The target is a putative pre-16S rRNA nuclease from an Anaerolineae bacterium.

Target sequence: MQNQFPVEGRLMALDVGDRRVGVAVCDDMQLLATPVTVLTRRSRSEDAGRLGNIARERSVVGLVVGLPLHADGSESTQARLAARYGHRIGNDLDLPVVLWNEHGSTQEAAARLEQAGRRGTSPGLDAEAAAVILQDYLDAQRAEAVRV

Starting minibinder sequence: DEDEELKELIKSFKEAVKQLKEQLRELREQGDEVDVDDYADLYLELYDIFRGFFKELFEDFPDNELAREFYEEFRREYRELRRLILEEIAKFRQ

Co-folded model of the target and the binder:
């Protein structure tokens, strides 16, 4: 199947909440996810504009959208809404989208925020959660690459 | 100072790359005595090492000109080793 999500280039991850979107990006080698910002949701058109500016500024080639699944892996209402939002943003920005299961991201995001607080800067918990989602995706792709 | 710190990090990176290249060479020389798990372990080590150095060299020093000049060498080394190791792993998928 040639529906390939980019394996090189910068990816942008979205942690889609009811009122806010956490944003993270990675480097063009797809090694390290870094939190960027938190956006307060507006209309889809306004959100696409602001997310589009970030994507263009950083030369993003793909979107990773977190899915808040239930602990047993079943799809929640929030996951369906996040997927819908992510796909609509992807269409508006003309970027491929992958949906990614976010498990345990809140605890990891809190740990990242504590470390960033020791350095004196962080865009916030939602952005750190987006970075956790993205880093987990990157690490999983590493494992998939070595699967025989 | 910052530039001296980065020079020491670059030196450490180059030693790590040398060691990864030596490990790959040793695995390839052993031929049929090596299985895919040996190459997979080396790939995972490559990823972990390069992610760690990326943070120290580029994220912790975002405006440093020495780091910026070094970026293409860093990128080239990663891509070369990644390609070589994945080629070895691909041989086991036949």
């Amino acid at each position: 199947m040639q529906n390939q999500f980019p394996v090189e280039g910068r990816l942008m991850a979205l942690d889609v909440g009811d009122r806010r979107v956490g944003v993270a990006v990675c480097d063009d080698m797809q090694l390290l996810a870094t939190p960027v910002t938190v956006l307060t949701r507006r209309s889809r058109s306004e959100d696409a504009g602001r997310l589009g500016n970030i994507a263009r500024e950083r030369s993003v080639v793909g979107l990773v959208v977190g899915l808040p699944l239930h602990a047993d892996g079943s799809e929640s209402t929030q996951a369906r809404l996040a997927a819908r939002y992510g796909h609509r943003i992807g269409n508006d920005l003309d970027l491929p989208v992958v949906l990614w299961n976010e498990h345990g991201s809140t605890q990891e995001a809190a740990a990242r925020l504590e470390q960033a607080g020791r350095r004196g800067t962080s865009p916030g918990l939602d952005a750190e959660a987006a970075a956790v989602i993205l880093q987990d995706y990157l690490d999983a792709q590493r494992a998939e690459a070595v699967r025989v | 100072d910052e530039d001296e710190e980065l020079k020491e990090l670059i030196k450490s990176f180059k030693e790590a790359v040398k060691q990864l290249k030596e490990q790959l060479r040793e695995l390839r020389e052993q031929g049929d005595e090596v299985d895919v798990d040996d190459y997979a372990d080396l790939y995972l080590e490559l990823y972990d090492i390069f992610r760690g150095f990326f943070k120290e060299l580029f994220e912790d020093f975002p405006d440093n000109e020495l780091a910026r000049e070094f970026y293409e060498e860093f990128r080239r080394e990663y891509r070369e080793l990644r390609r070589l190791i994945l080629e070895e792993i691909a041989k086991f998928r036949q």

All structures here are computed, and every effect on binding is inferred from those models rather than measured.

## Round 1: R79Y

The R79Y change seems to hurt predicted binding badly. In the parent sequence, meaning the best design so far, Arg79 on binder helix 3 forms a salt bridge with Glu8 in a target loop. Tyrosine has no positive charge to offer this carboxylate. The variant cannot be placed on the target with confidence, so the lost charge pair is only a plausible cause. Arg79 stays.

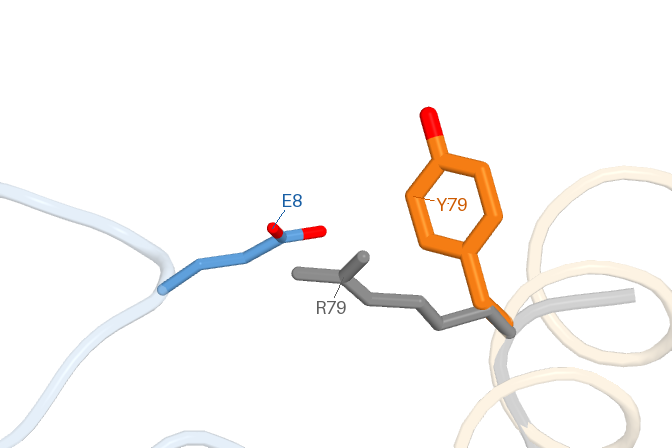
R79Y beside target Glu8, overlaid on the parent's pose, with the old side chain in gray, the new one in orange and target residues in blue. Here and below, any dashes link polar atoms that lie close in one sampled model; the description keeps to bonds found in a majority of the models.

## Round 2: A40I

With the A40I mutation, modelled binding suffers. Ala40 on binder helix 2 rests against target Val146, and isoleucine keeps that contact. Nearby, however, binder Val36 loses target Val148, while binder Tyr43 and Arg93 both lose their hold on target Ala145. The larger, branched side chain probably props open a spot that a methyl group already fills. Alanine is kept.

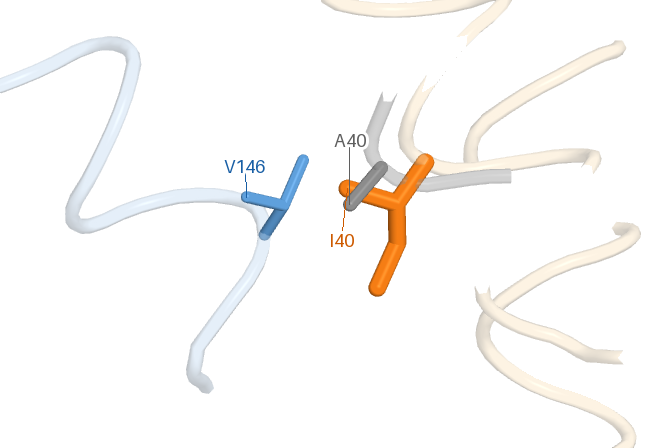
A40I next to target Val146.

## Round 3: R93P

With R93P in place, predicted binding falls sharply. Arg93, at the end of binder helix 3, hydrogen bonds to the backbone of target Ala145 and Arg147 and lies against Val148. Proline can neither reach as far nor donate a hydrogen bond, which may explain why no reliable complex emerges. The mutation is discarded.

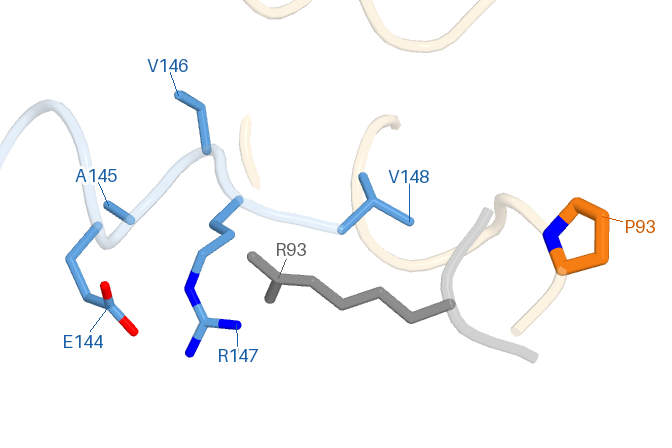
R93P overlaid on the parent's pose, with target residues Glu144 through Val148.

## Round 4: L44A

All told, the L44A variant is predicted to bind about as well as the parent sequence. Leu44 on binder helix 2 leans on target Arg142, which alanine only grazes. Binder Asp48 loses its salt bridge to that arginine, and binder Phe50 and Phe54 leave target Leu31. Meanwhile, binder Phe58 and Phe92 pick up target Thr34 and Val148, respectively. Leucine's bulk appears dispensable, but with no net gain the parent stands.

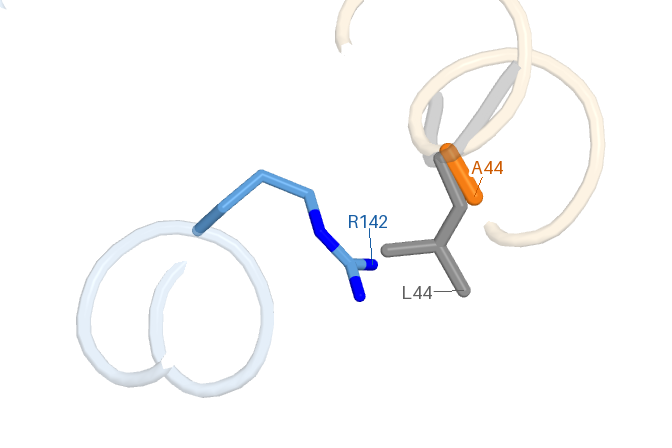
L44A next to target Arg142.

## Round 5: R75H

The R75H change seems to do serious harm to computed binding. Arg75 on binder helix 3 serves two neighbors in a target loop, forming a salt bridge with Asp28 and packing against Met29. Histidine is shorter and mostly uncharged at neutral pH, so it probably cannot fill both roles. The model finds no convincing binding mode, and arginine remains.

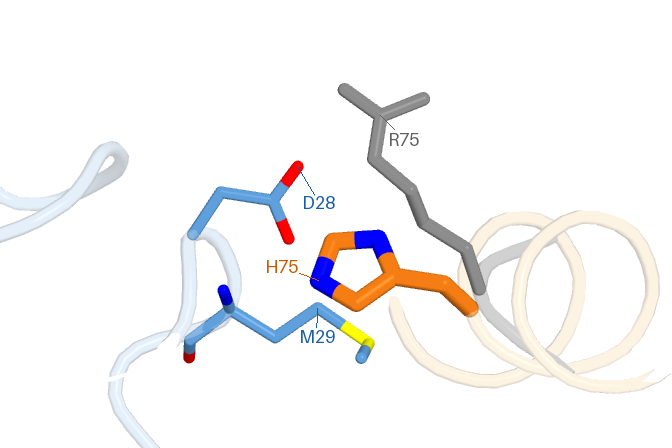
R75H overlaid on the parent's pose, near target Asp28 and Met29.

## Round 6: R75I

In the case of R75I, predicted binding suffers heavily. Isoleucine could in principle supply a nonpolar surface for target Met29, but it has nothing to offer Asp28. Again the complex cannot be modelled confidently. Hydrophobic character alone does not appear to replace arginine's reach and charged tip, and the parent sequence is unchanged.

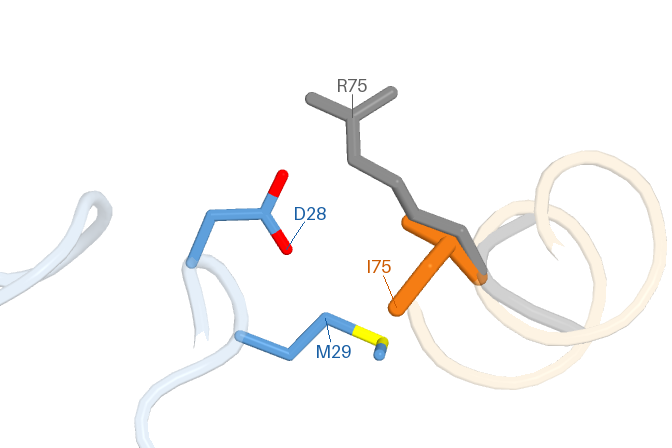
R75I overlaid on the parent's pose, near target Asp28 and Met29.

## Round 7: E45K

With E45K in place, predicted binding rises. Position 45 lies on binder helix 2, and neither the glutamate nor the lysine makes a steady contact with the target. Reversing a charge can alter long-range electrostatics or interactions within the binder, but the contacts do not explain this gain. The E45K variant becomes the parent sequence.

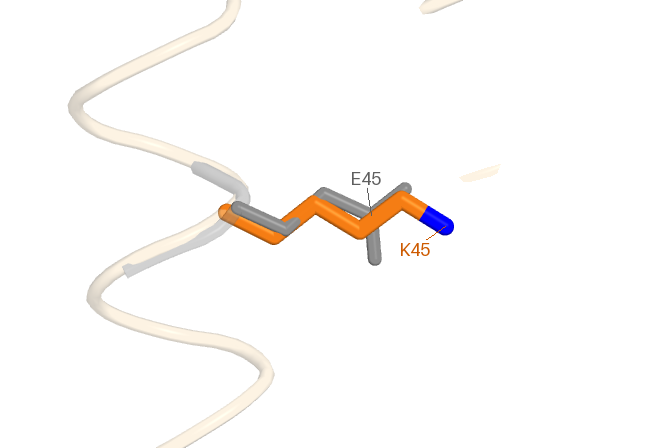
E45K, with no target residue close enough to be drawn.

## Round 8: R51S

Overall, the R51S variant is expected to bind the target far more weakly. Arg51 on binder helix 2 links two parts of the target, lying against Leu31 in a loop and forming a salt bridge with Asp139 in a helix. Serine is short and neutral, and presumably does neither job well. No trustworthy pose is found, so Arg51 is retained.

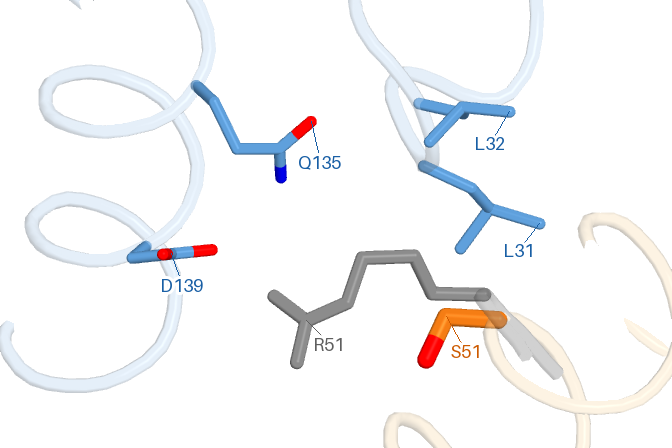
R51S with target Leu31, Leu32, Gln135 and Asp139.

## Round 9: R93A

The R93A change seems to hurt a great deal in the predictions. Binder Arg93's hydrogen bonds to the backbone of target Ala145 and Arg147 disappear, and alanine merely brushes Val148. The whole binder shifts, and its Tyr47 no longer packs against target Asp139. Because alanine suits helices, the result points toward the missing arginine side chain, which may anchor this end of the interface. The mutation is dropped.

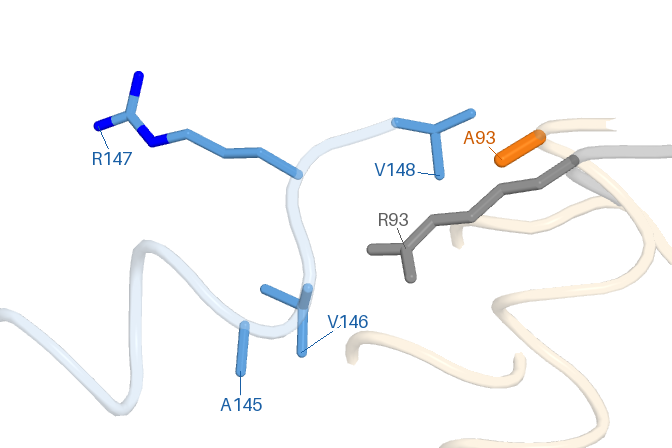
R93A with target Ala145, Val146, Arg147 and Val148.

## Round 10: R93W

As for R93W, modelled binding suffers severely. Tryptophan lies across target Val146, Arg147 and Val148 but makes neither of arginine's hydrogen bonds to the backbone. Farther off, binder Glu59 loses target Leu32. Taken with proline and alanine, this suggests that position 93 needs well-placed hydrogen bond donors, for which a broad contact surface is no substitute. Arg93 stays.

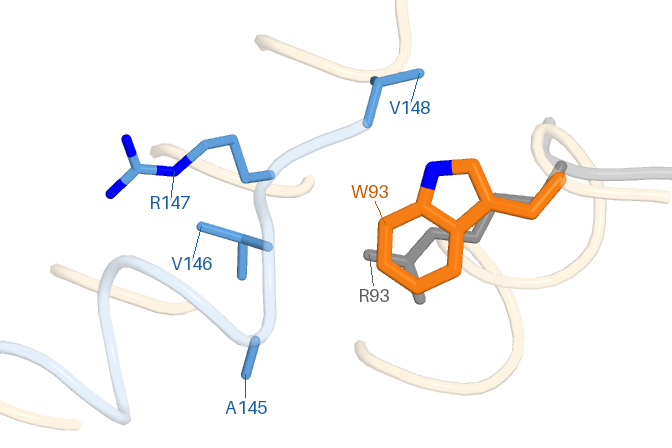
R93W with target Ala145, Val146, Arg147 and Val148.

## Round 11: Y47I

With Y47I in place, computed binding drops steeply. Tyr47 on binder helix 2 packs against target Leu31, Asp139 and Arg142 and hydrogen bonds to Asp139. Isoleucine still touches Leu31 and Arg142 but loses Asp139 entirely. Binder Phe50, Glu59 and Phe74 also part from target Leu31, Leu32 and Met29, respectively. This partly nonpolar, partly charged site seems to need a ring tipped with a hydroxyl, and tyrosine is kept.

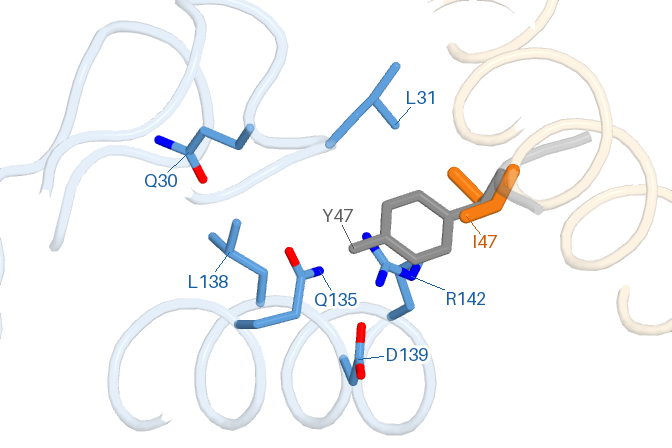
Y47I among target Gln30, Leu31, Gln135, Leu138, Asp139 and Arg142.

## Round 12: I89Y

On balance, the I89Y variant is predicted to bind much more weakly. Ile89 on binder helix 3 meets target Val146 in a compact hydrophobic contact. Tyrosine is longer and carries a polar hydroxyl, so it may not fit. With no dependable model of the complex, crowding remains an inference, though it echoes A40I beside the same valine. The parent keeps isoleucine.

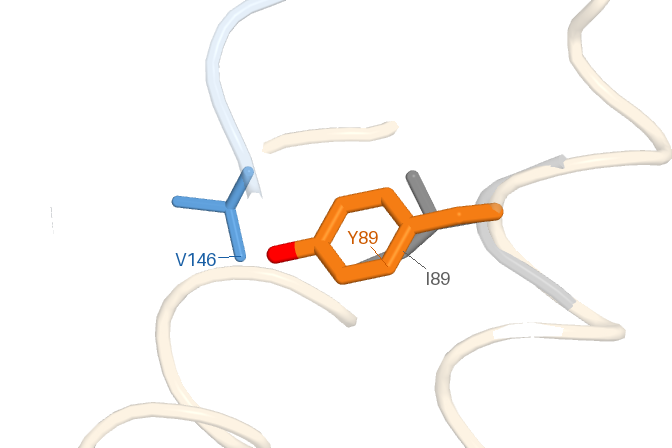
I89Y overlaid on the parent's pose, next to target Val146.

## Round 13: R79P

The R79P change seems to damage predicted binding greatly. The salt bridge from binder Arg79 to target Glu8 is gone, and proline makes no lasting contact. Binder Phe74 loses target Met29 and Leu31, while binder Glu59 moves from target Leu32 to Arg119. Proline may distort helix 3, but tyrosine also fared poorly here, making the loss of the charged side chain the simplest shared explanation. The mutation is set aside.

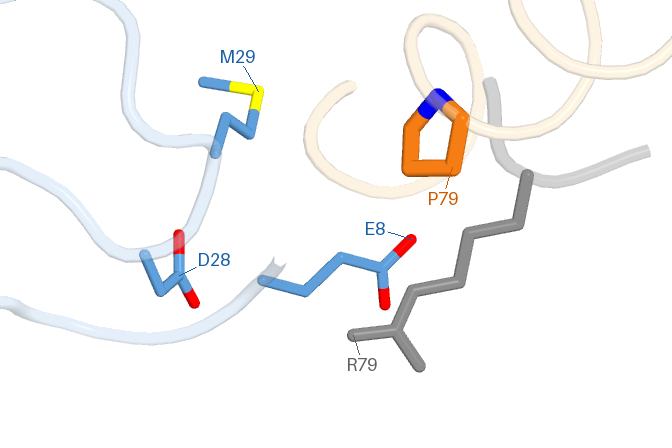
R79P with target Glu8, Asp28 and Met29.

## Round 14: F50D

Under the F50D mutation, expected binding suffers badly. Phe50 on binder helix 2 is one of several aromatic residues gathered around target Leu31. Aspartate removes the ring and puts a charge in nonpolar surroundings, which could disturb both the interface and the binder's own packing. The variant yields no credible pose, and Phe50 remains.

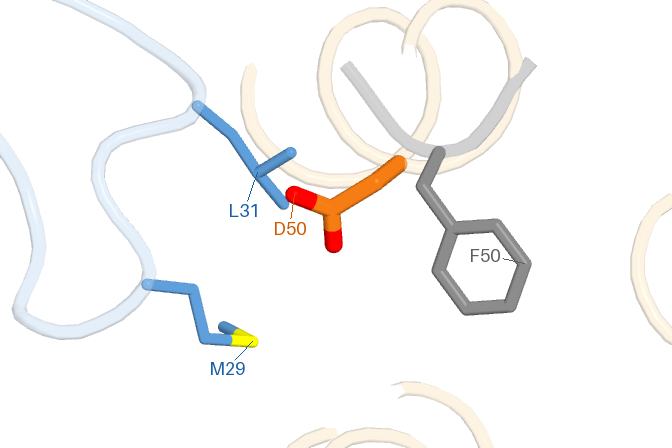
F50D overlaid on the parent's pose, near target Met29 and Leu31.

## Round 15: L44N

With L44N in place, predicted binding rises. In the current parent, binder Leu44 touches target Arg142 and Val146. Asparagine gives up the valine but still packs against Arg142 and adds a hydrogen bond to it. Elsewhere, binder Leu86 gains target Ala145, binder Phe54 loses target Leu31, and binder Lys55 comes near the like-charged target Arg119.

Since alanine made little difference here, the gain probably comes from the amide, whose oxygen is a natural acceptor for arginine. L44N joins E45K in the parent sequence.

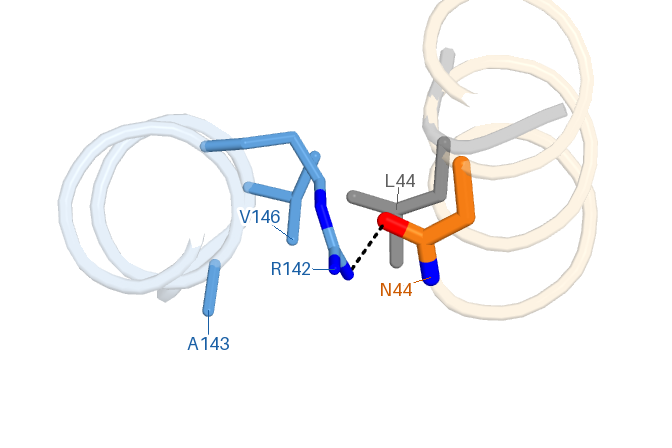
L44N with target Arg142, Ala143 and Val146.

## Round 16: R75K

Taken as a whole, the R75K variant is predicted to bind more weakly. Lysine preserves both the salt bridge to target Asp28 and the contact with Met29. The surroundings rearrange, however: binder Phe54 trades target Asp27 and Met29 for Leu31, binder Phe50 loses Leu31, and binder Arg79 reaches Met29. The setback is milder than with histidine or isoleucine, suggesting that charge does much of the work and arginine's shape adds the rest. Arg75 stays.

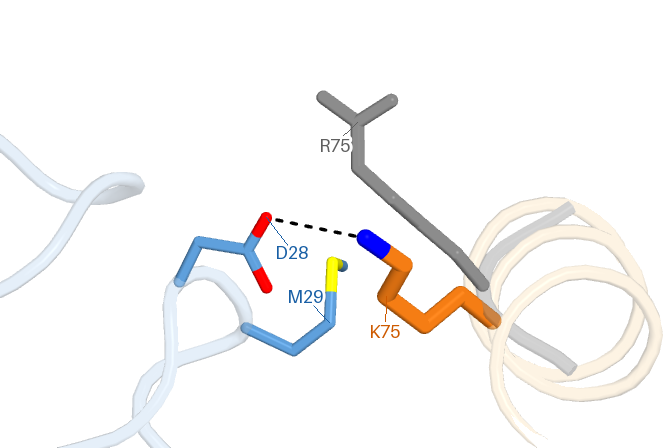
R75K with target Asp28 and Met29.

## Round 17: R51S

The R51S change, now made alongside L44N, seems to hurt modelled binding severely. Binder Arg51 covers target Leu31 and Leu32 and pairs with Asp139, whereas serine keeps only a faint touch on Leu31. Binder Tyr47 gains a hydrogen bond to the Leu31 backbone but stops packing against Asp139, and binder Phe74 loses Leu31. Binder Lys55 moves away from target Arg119, yet any relief from repulsion is evidently insufficient. Both backgrounds favor arginine, which is retained.

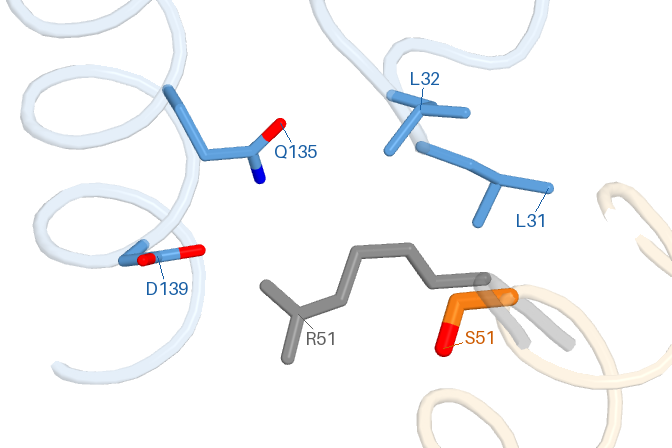
R51S in the L44N background, with target Leu31, Leu32, Gln135 and Asp139.

## What the target favors

The best design carries L44N and E45K and is predicted to bind far better than the starting sequence, with a confidently modelled interface.

Final sequence: DEDEELKELIKSFKEAVKQLKEQLRELREQGDEVDVDDYADLYNKLYDIFRGFFKELFEDFPDNELAREFYEEFRREYRELRRLILEEIAKFRQ

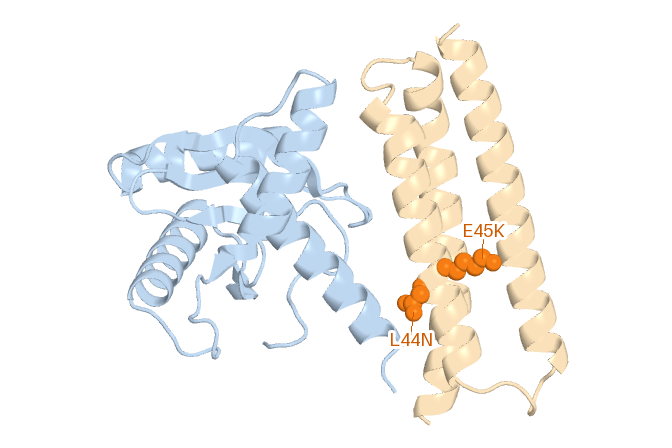
The final complex, with the target in pale blue, the binder in pale orange and the side chains changed by L44N and E45K as orange spheres.

The predictions favor aromatic cover for the target's Met29, Leu31 and Leu32, supplied by binder Tyr47, Phe50, Phe54, Tyr71, Phe74 and Tyr78, although only the first two were varied. Tyr47 also provides a hydroxyl for target Asp139. Around this patch, they favor arginines at binder positions 51, 75 and 79, facing target Asp139, Asp28 and Glu8, respectively. Binder Arg82, never mutated, also pairs with Glu8 in the final model.

Toward the target's C terminus, the models prefer a hydrogen bond acceptor at binder position 44 for Arg142, compact nonpolar residues at 40 and 89 for Val146, and arginine at 93 for the backbone of Ala145 and Arg147. Lysine is favored over glutamate at binder position 45, for reasons the contacts leave open.

The predictions argue against added bulk beside target Val146, a negative charge at binder position 50, and proline at 79 or 93. Above all, they disfavor giving up the salt bridges and hydrogen bonds of binder positions 47, 51, 75, 79 and 93, even for a side chain that still touches the target.